Mutations in a minibinder against a Hyphomicrobiales signal recognition particle protein

The target is a protein from Hyphomicrobiales annotated as signal recognition particle, and the sequence used may be a single domain of it. The site is a helical surface where methionines and aromatic side chains lie among polar ones. All structures and binding effects described here are predicted by computation; none is measured in a laboratory.

Target sequence: MNKLVMIGMTFLLLGANAQAQDFEMMQLAQNLGDVLASEEPCGLTYDQDAIAAFIADKVPADDMGFNSDLSTMTMGASYMFANMSGSQKTAHCAQTERVAKSYGFIQ

Starting binder, 79 residues: SSSEKLFRAKILLFLLKFFFKLMQKLFKKLVKDDDGDDDKPEDNPDGGDWHDHDVDSLFLFAWQIFKSLLKLLQEDLSQ

Folding the sequences together gives this model.
Amino acid sequence: MNKLVMIGMTFLLLGANAQAQDFEMMQLAQNLGDVLASEEPCGLTYDQDAIAAFIADKVPADDMGFNSDLSTMTMGASYMFANMSGSQKTAHCAQTERVAKSYGFIQ
Amino acid sequence: SSSEKLFRAKILLFLLKFFFKLMQKLFKKLVKDDDGDDDKPEDNPDGGDWHDHDVDSLFLFAWQIFKSLLKLLQEDLSQ
């Protein structure tokens, strides 16, 4: 009885950790997708090896859905960028440059 | 108040996943319509032009809701 209860509680804790990782991966896909979608329209040029290194560091190797999630977020970000005013684009690109530098994609 | 925060976070996570799946379905539809080299004339069985505009509008709406849910959930979990 005691051991079955402890096993059950351990499974519940593992389930909560899985949900937290799903949330973190969705946030990463959204944030990275925005930065990637903004490269060309903001006149930036990212280091491709740095992008690959960032993915290798942040995305688990067994996450089979991340690239699909990233593609979805990148398209959403591109669509939003295209609907920005000129001043909104300027502000967005200034912030994108700061984030890309933080990610190591540019100097 | 902690039980209420946990319950709200579970509801927000469910809604987050729902809208994300909706975005993925709409994204697949938008990509299919942009191929241009379709073997089949399925783009427009019944008033397809209006449906294409509706798909764009729905994707943008779902994406904005998804981003709002992400932000709300992040704020709840950080406190």

Each mutant is made from, and compared with, the parent sequence, meaning the best design up to that point. Mutations are always in the binder, which has two helices joined by a loop.

Leu60 to Tyr with Gln74 to Leu, both in helix 2, is predicted to impair binding. The pair adds an aromatic hydroxyl and replaces an amide with hydrocarbon. Neither the starting design nor the mutant is placed reliably on the target, so contacts cannot explain the decline.

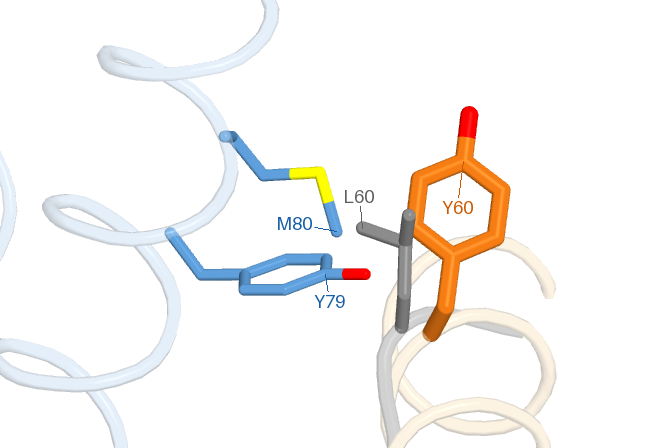
Leu60 to Tyr near target Tyr79 and Met80, with the old side chain in gray, the new one in orange and target residues in blue. Only one of the repeated predictions is pictured each time, with dashes for its possible hydrogen bonds; only those that persist from model to model count as bonds in the text.

Leu70 to Met, in helix 2, leaves the score about level. The side chain becomes more flexible but stays hydrophobic, and the binding mode remains uncertain.

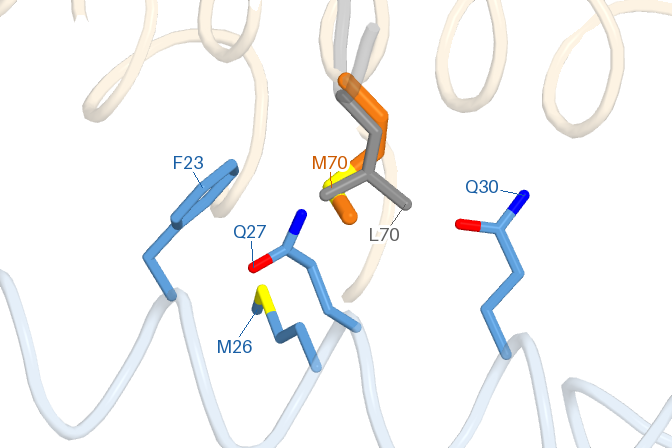
Leu70 to Met, with target Phe23, Met26, Gln27 and Gln30.

With Leu16 to Pro, predicted affinity is lower. There are no dependable contacts to compare, but proline lacks the backbone NH needed for helical hydrogen bonding and may distort helix 1.

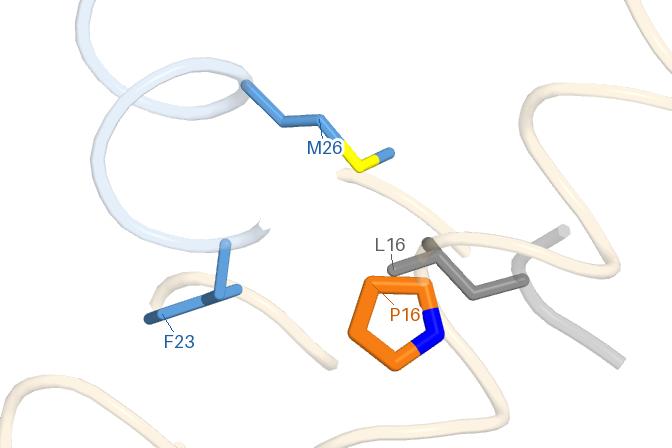
Leu16 to Pro, with target Phe23 and Met26.

Leu16 to Ile with Leu60 to Ile performs about like the parent sequence in silico. Both mutations keep size and hydrophobicity while moving the branch point toward the backbone, and the placement stays unresolved.

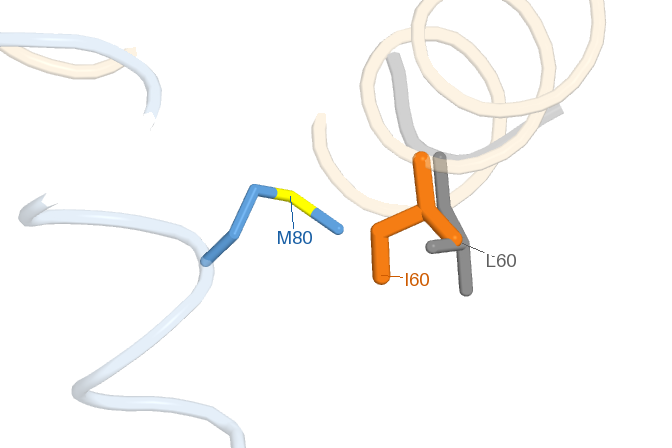
Leu60 to Ile near target Met80, with the old binder superimposed on the new pose.

Leu77 to Ile has little effect on predicted binding. This conservative exchange near the end of helix 2 yields no trustworthy interface.

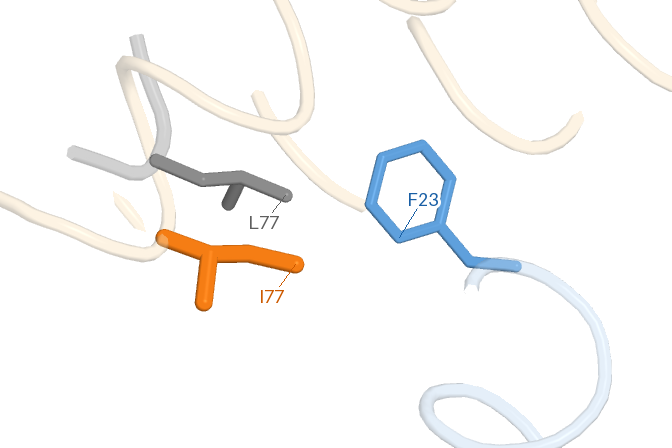
Leu77 to Ile, with target Phe23.

For Lys17 to Phe, predicted affinity is essentially unchanged. Trading a charge for an aromatic ring on the already hydrophobic helix 1 does not settle the binder's position.

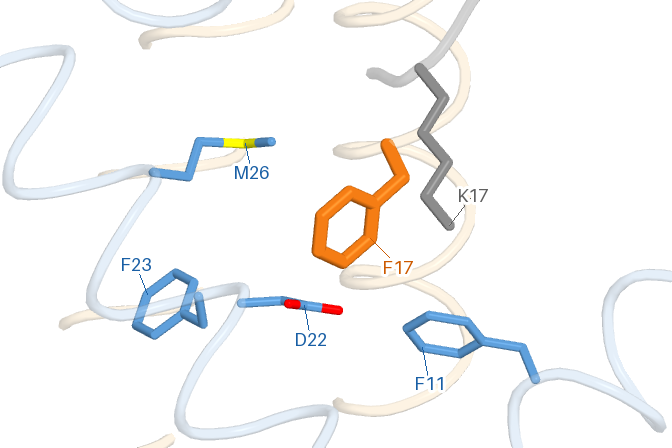
Lys17 to Phe, with target Phe11, Asp22, Phe23 and Met26.

The combination of Leu16 to Pro, Phe66 to Leu and Leu73 to Trp underperforms in silico, again without a reliable pose. The proline, unfavorable by itself, is a plausible cause, although the smaller side chain at 66 and the bulkier one at 73 may contribute.

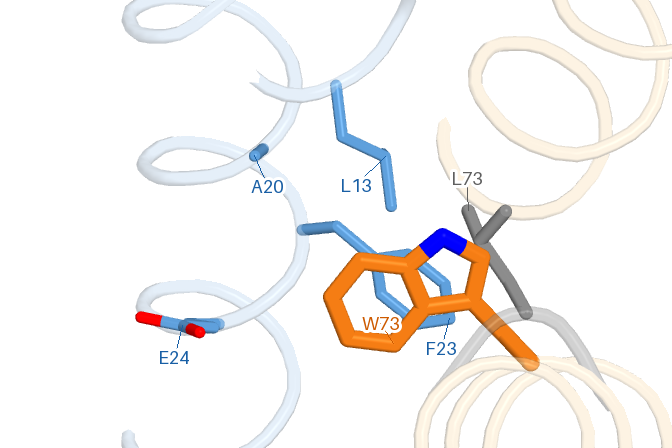
Leu73 to Trp near target Leu13, Ala20, Phe23 and Glu24, with the old binder superimposed on the new pose.

Phe20 to Lys is predicted to improve binding greatly, and this mutant becomes the parent sequence. The complex now has a well-defined arrangement, in which Lys20 of helix 1 rests against target Met26 and Asp69 and forms a salt bridge with Asp69. Lysine offers a hydrocarbon stem to the methionine and a positive tip to the carboxylate. Phenylalanine cannot pair with that charge, so the salt bridge plausibly fixes one orientation for an otherwise greasy surface.

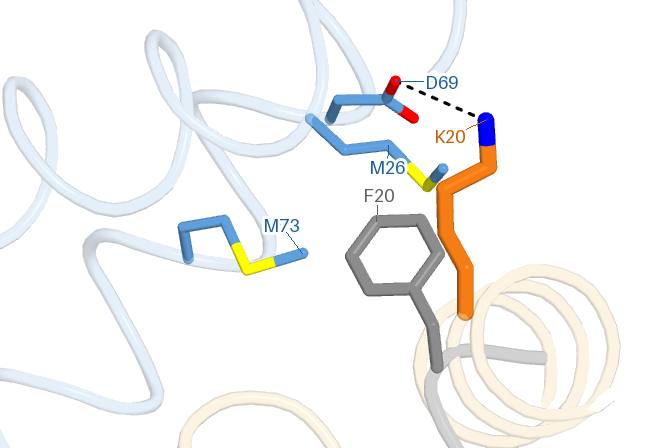
Phe20 to Lys, with target Met26, Asp69 and Met73.

Leu30 to Ile, Phe59 to Tyr and Leu70 to Val together score about the same as the parent sequence. Ile30 keeps the leucine's contacts with target Met75 and Tyr79. Tyr59 still lies against target Met75, Gly76 and Tyr79, and a hydrogen bond to the Thr72 backbone replaces packing on that residue. The shorter Val70 holds target Phe23 and Gln27 but no longer reaches Met26 or Gln30. Elsewhere, binder Met23 gains target Thr72, while binder Lys17 and Trp63 lose target Asp22 and Gln30, respectively. Gains and losses may cancel, and the mutations are not kept.

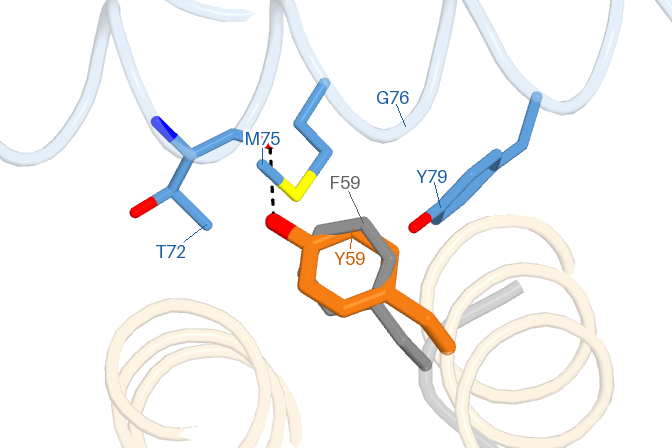
Phe59 to Tyr, with target Thr72, Met75, Gly76 and Tyr79.

With Phe27 to Gln and Lys67 to Arg, predicted affinity is much higher, and both are carried forward. Phe27, in helix 1, only packs against target Ser71, Thr72 and Met75. Gln27 stays against Thr72 and Met75 and adds hydrogen bonds to Ser71 and Thr72, polar residues well matched to an amide. Arg67 contacts target Gln30 as the lysine does, and binder Met23 picks up target Thr72. The new hydrogen bonds are the likeliest explanation, but neither mutation is tested alone.

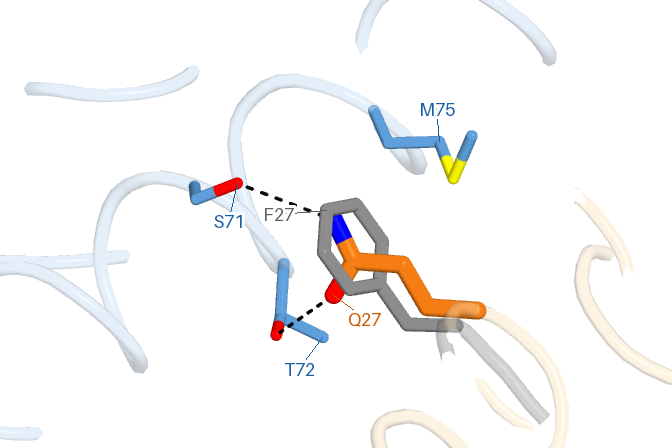
Phe27 to Gln, with target Ser71, Thr72 and Met75.

Leu13 to Tyr, Phe66 to Leu and Arg67 to Thr give a mutant that is far inferior by the score. Tyr13, in helix 1, keeps target Gln19, reaches Met26 and hydrogen bonds to Asp22, but gives up the leucine's contact with Phe23. Leu66 retains target Met73 and loses Met26, while Thr67 still touches target Gln30. Binder Leu16, Lys17 and Met23 also separate from target Phe23, Asp22 and Met73, respectively. The new hydrogen bond apparently fails to offset looser hydrophobic packing, though no single mutation can be blamed.

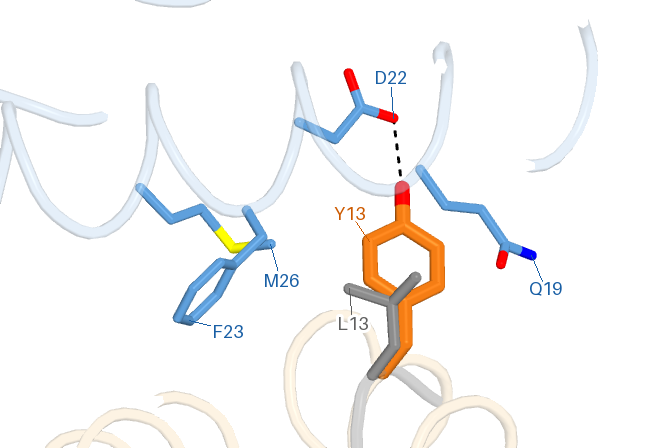
Leu13 to Tyr, with target Gln19, Asp22, Phe23 and Met26.

Ala9 to Ile makes no appreciable difference to predicted binding. Ala9 has no persistent target contact, and isoleucine only grazes target Thr10, suggesting a peripheral position. Binder Leu16 and Lys17 again lose target Phe23 and Asp22, so those losses alone probably do not explain the preceding decline.

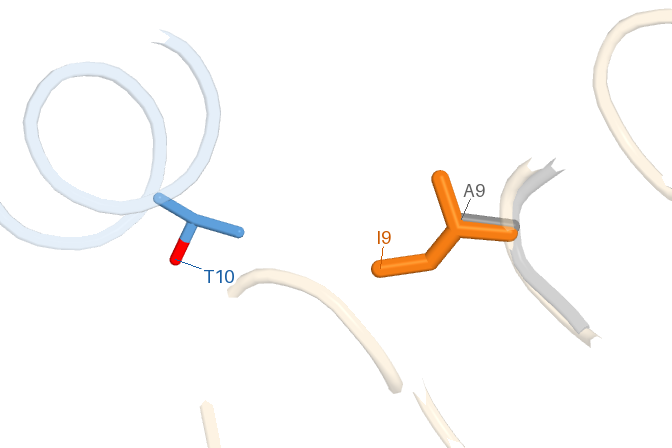
Ala9 to Ile near target Thr10, with the old binder superimposed on the new pose.

The mutant combining Leu30 to Ile, Asp56 to Val and Trp63 to Tyr outperforms the parent sequence in silico and replaces it. Tyr63, in helix 2, preserves the tryptophan's packing on target Gly76, Ala77 and Met80, adds Met73 and hydrogen bonds to Gln30. Its smaller ring and hydroxyl seem suited to a nonpolar patch bordered by an amide. Val56 gives up the aspartate's hydrogen bond to target Tyr79 but still leans on that residue, without bringing a charge to it. Ile30 only brushes target Met75 and Tyr79, which the leucine packs against, and binder Lys20 gains target Met73. The benefit plausibly comes from position 63 or 56, but the contributions are not separated.

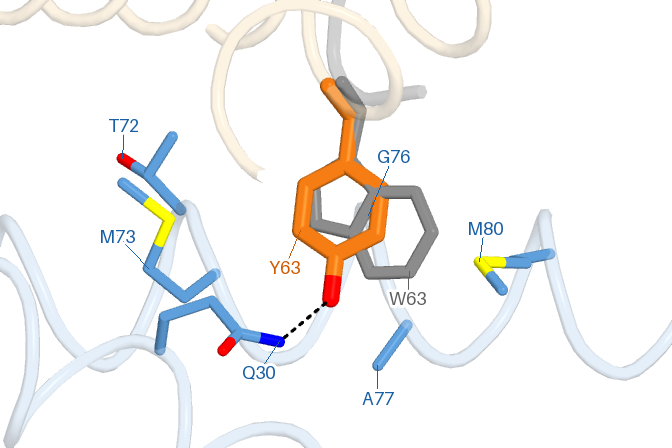
Trp63 to Tyr, with target Gln30, Thr72, Met73, Gly76, Ala77 and Met80.

Phe66 to Tyr is roughly neutral by the score. Phe66 contacts target Met26, Gln30 and Met73, whereas Tyr66 keeps only Met73 and its hydroxyl finds no target partner. Target Met26 exchanges binder Lys20 and Leu70 for Leu13 and Lys17, and Leu13 leaves target Phe23. The flexible methionine may accommodate the change by repacking.

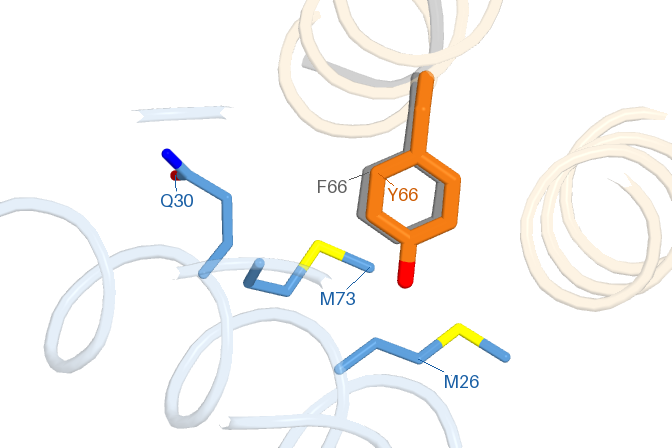
Phe66 to Tyr, with target Met26, Gln30 and Met73.

Glu42 to Gly with Gln74 to Ser leaves predicted affinity about where it is. Position 42 lies in the loop and has no lasting target contact with either residue. Binder Gln74 hydrogen bonds to target Gln27, while the shorter serine only skims target Phe23 and Gln27. That bond therefore appears to contribute little.

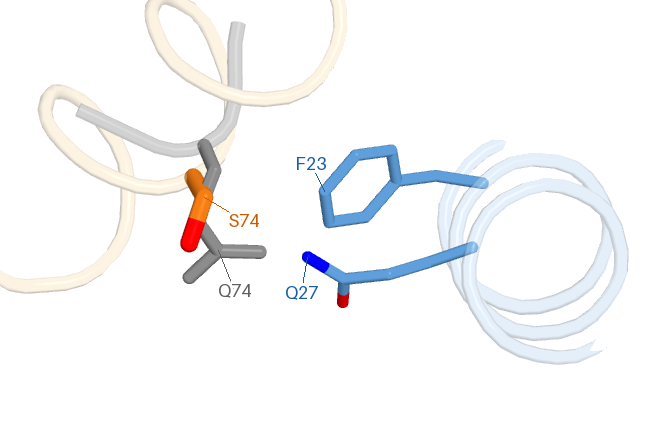
Gln74 to Ser, with target Phe23 and Gln27.

His51 to Glu neither improves nor impairs predicted binding noticeably. Neither side chain steadily engages the target from this part of helix 2, which probably explains why the added charge is tolerated. Binder Ile30 settles against target Met75 without evident benefit.

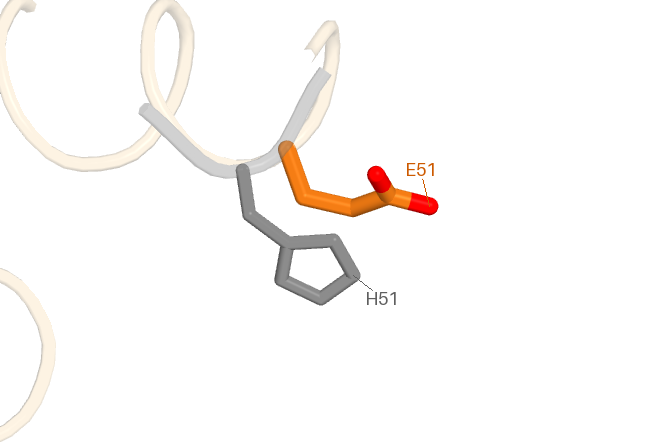
His51 to Glu, with no target residue close enough to be drawn.

The best design overall carries Phe20 to Lys, Phe27 to Gln, Leu30 to Ile, Asp56 to Val, Trp63 to Tyr and Lys67 to Arg. It is far superior to the starting design by the score, and its interface is modelled with confidence.

Final binder: SSSEKLFRAKILLFLLKFFKKLMQKLQKKIVKDDDGDDDKPEDNPDGGDWHDHDVVSLFLFAYQIFRSLLKLLQEDLSQ

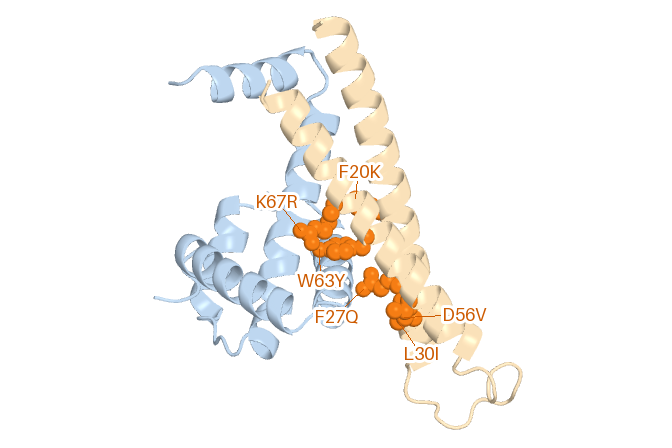
The final complex, with the target in pale blue, the binder in pale orange and side chains that differ from the start as orange spheres.

For this target, the predictions favor two largely hydrophobic helices with polar groups placed opposite the target's own. The clearest preference is lysine at binder position 20, pairing with target Asp69. Glutamine at 27, bonded to target Ser71 and Thr72, and tyrosine at 63, bonded to target Gln30, are also favored, although each arrives with other mutations. In the final model, binder Lys17 and Gln24 extend this polar pattern to target Asp22 and Asp69, respectively, and Arg67 lies against target Gln30 and Met80.

The remaining surface favors nonpolar side chains. Binder Leu13, Leu16, Leu70, Leu73 and Leu77 surround target Phe23; binder Met23 and Phe66 cover target Met73; and binder Val56, Phe59 and Leu60 meet target Tyr79. Positions 9, 42 and 51 tolerate the substitutions tried, and 74 accepts serine. The predictions argue against proline at 16, against phenylalanine facing the polar patch around target Asp69 and Thr72, and against combining tyrosine at 13 with smaller residues at 66 and 67.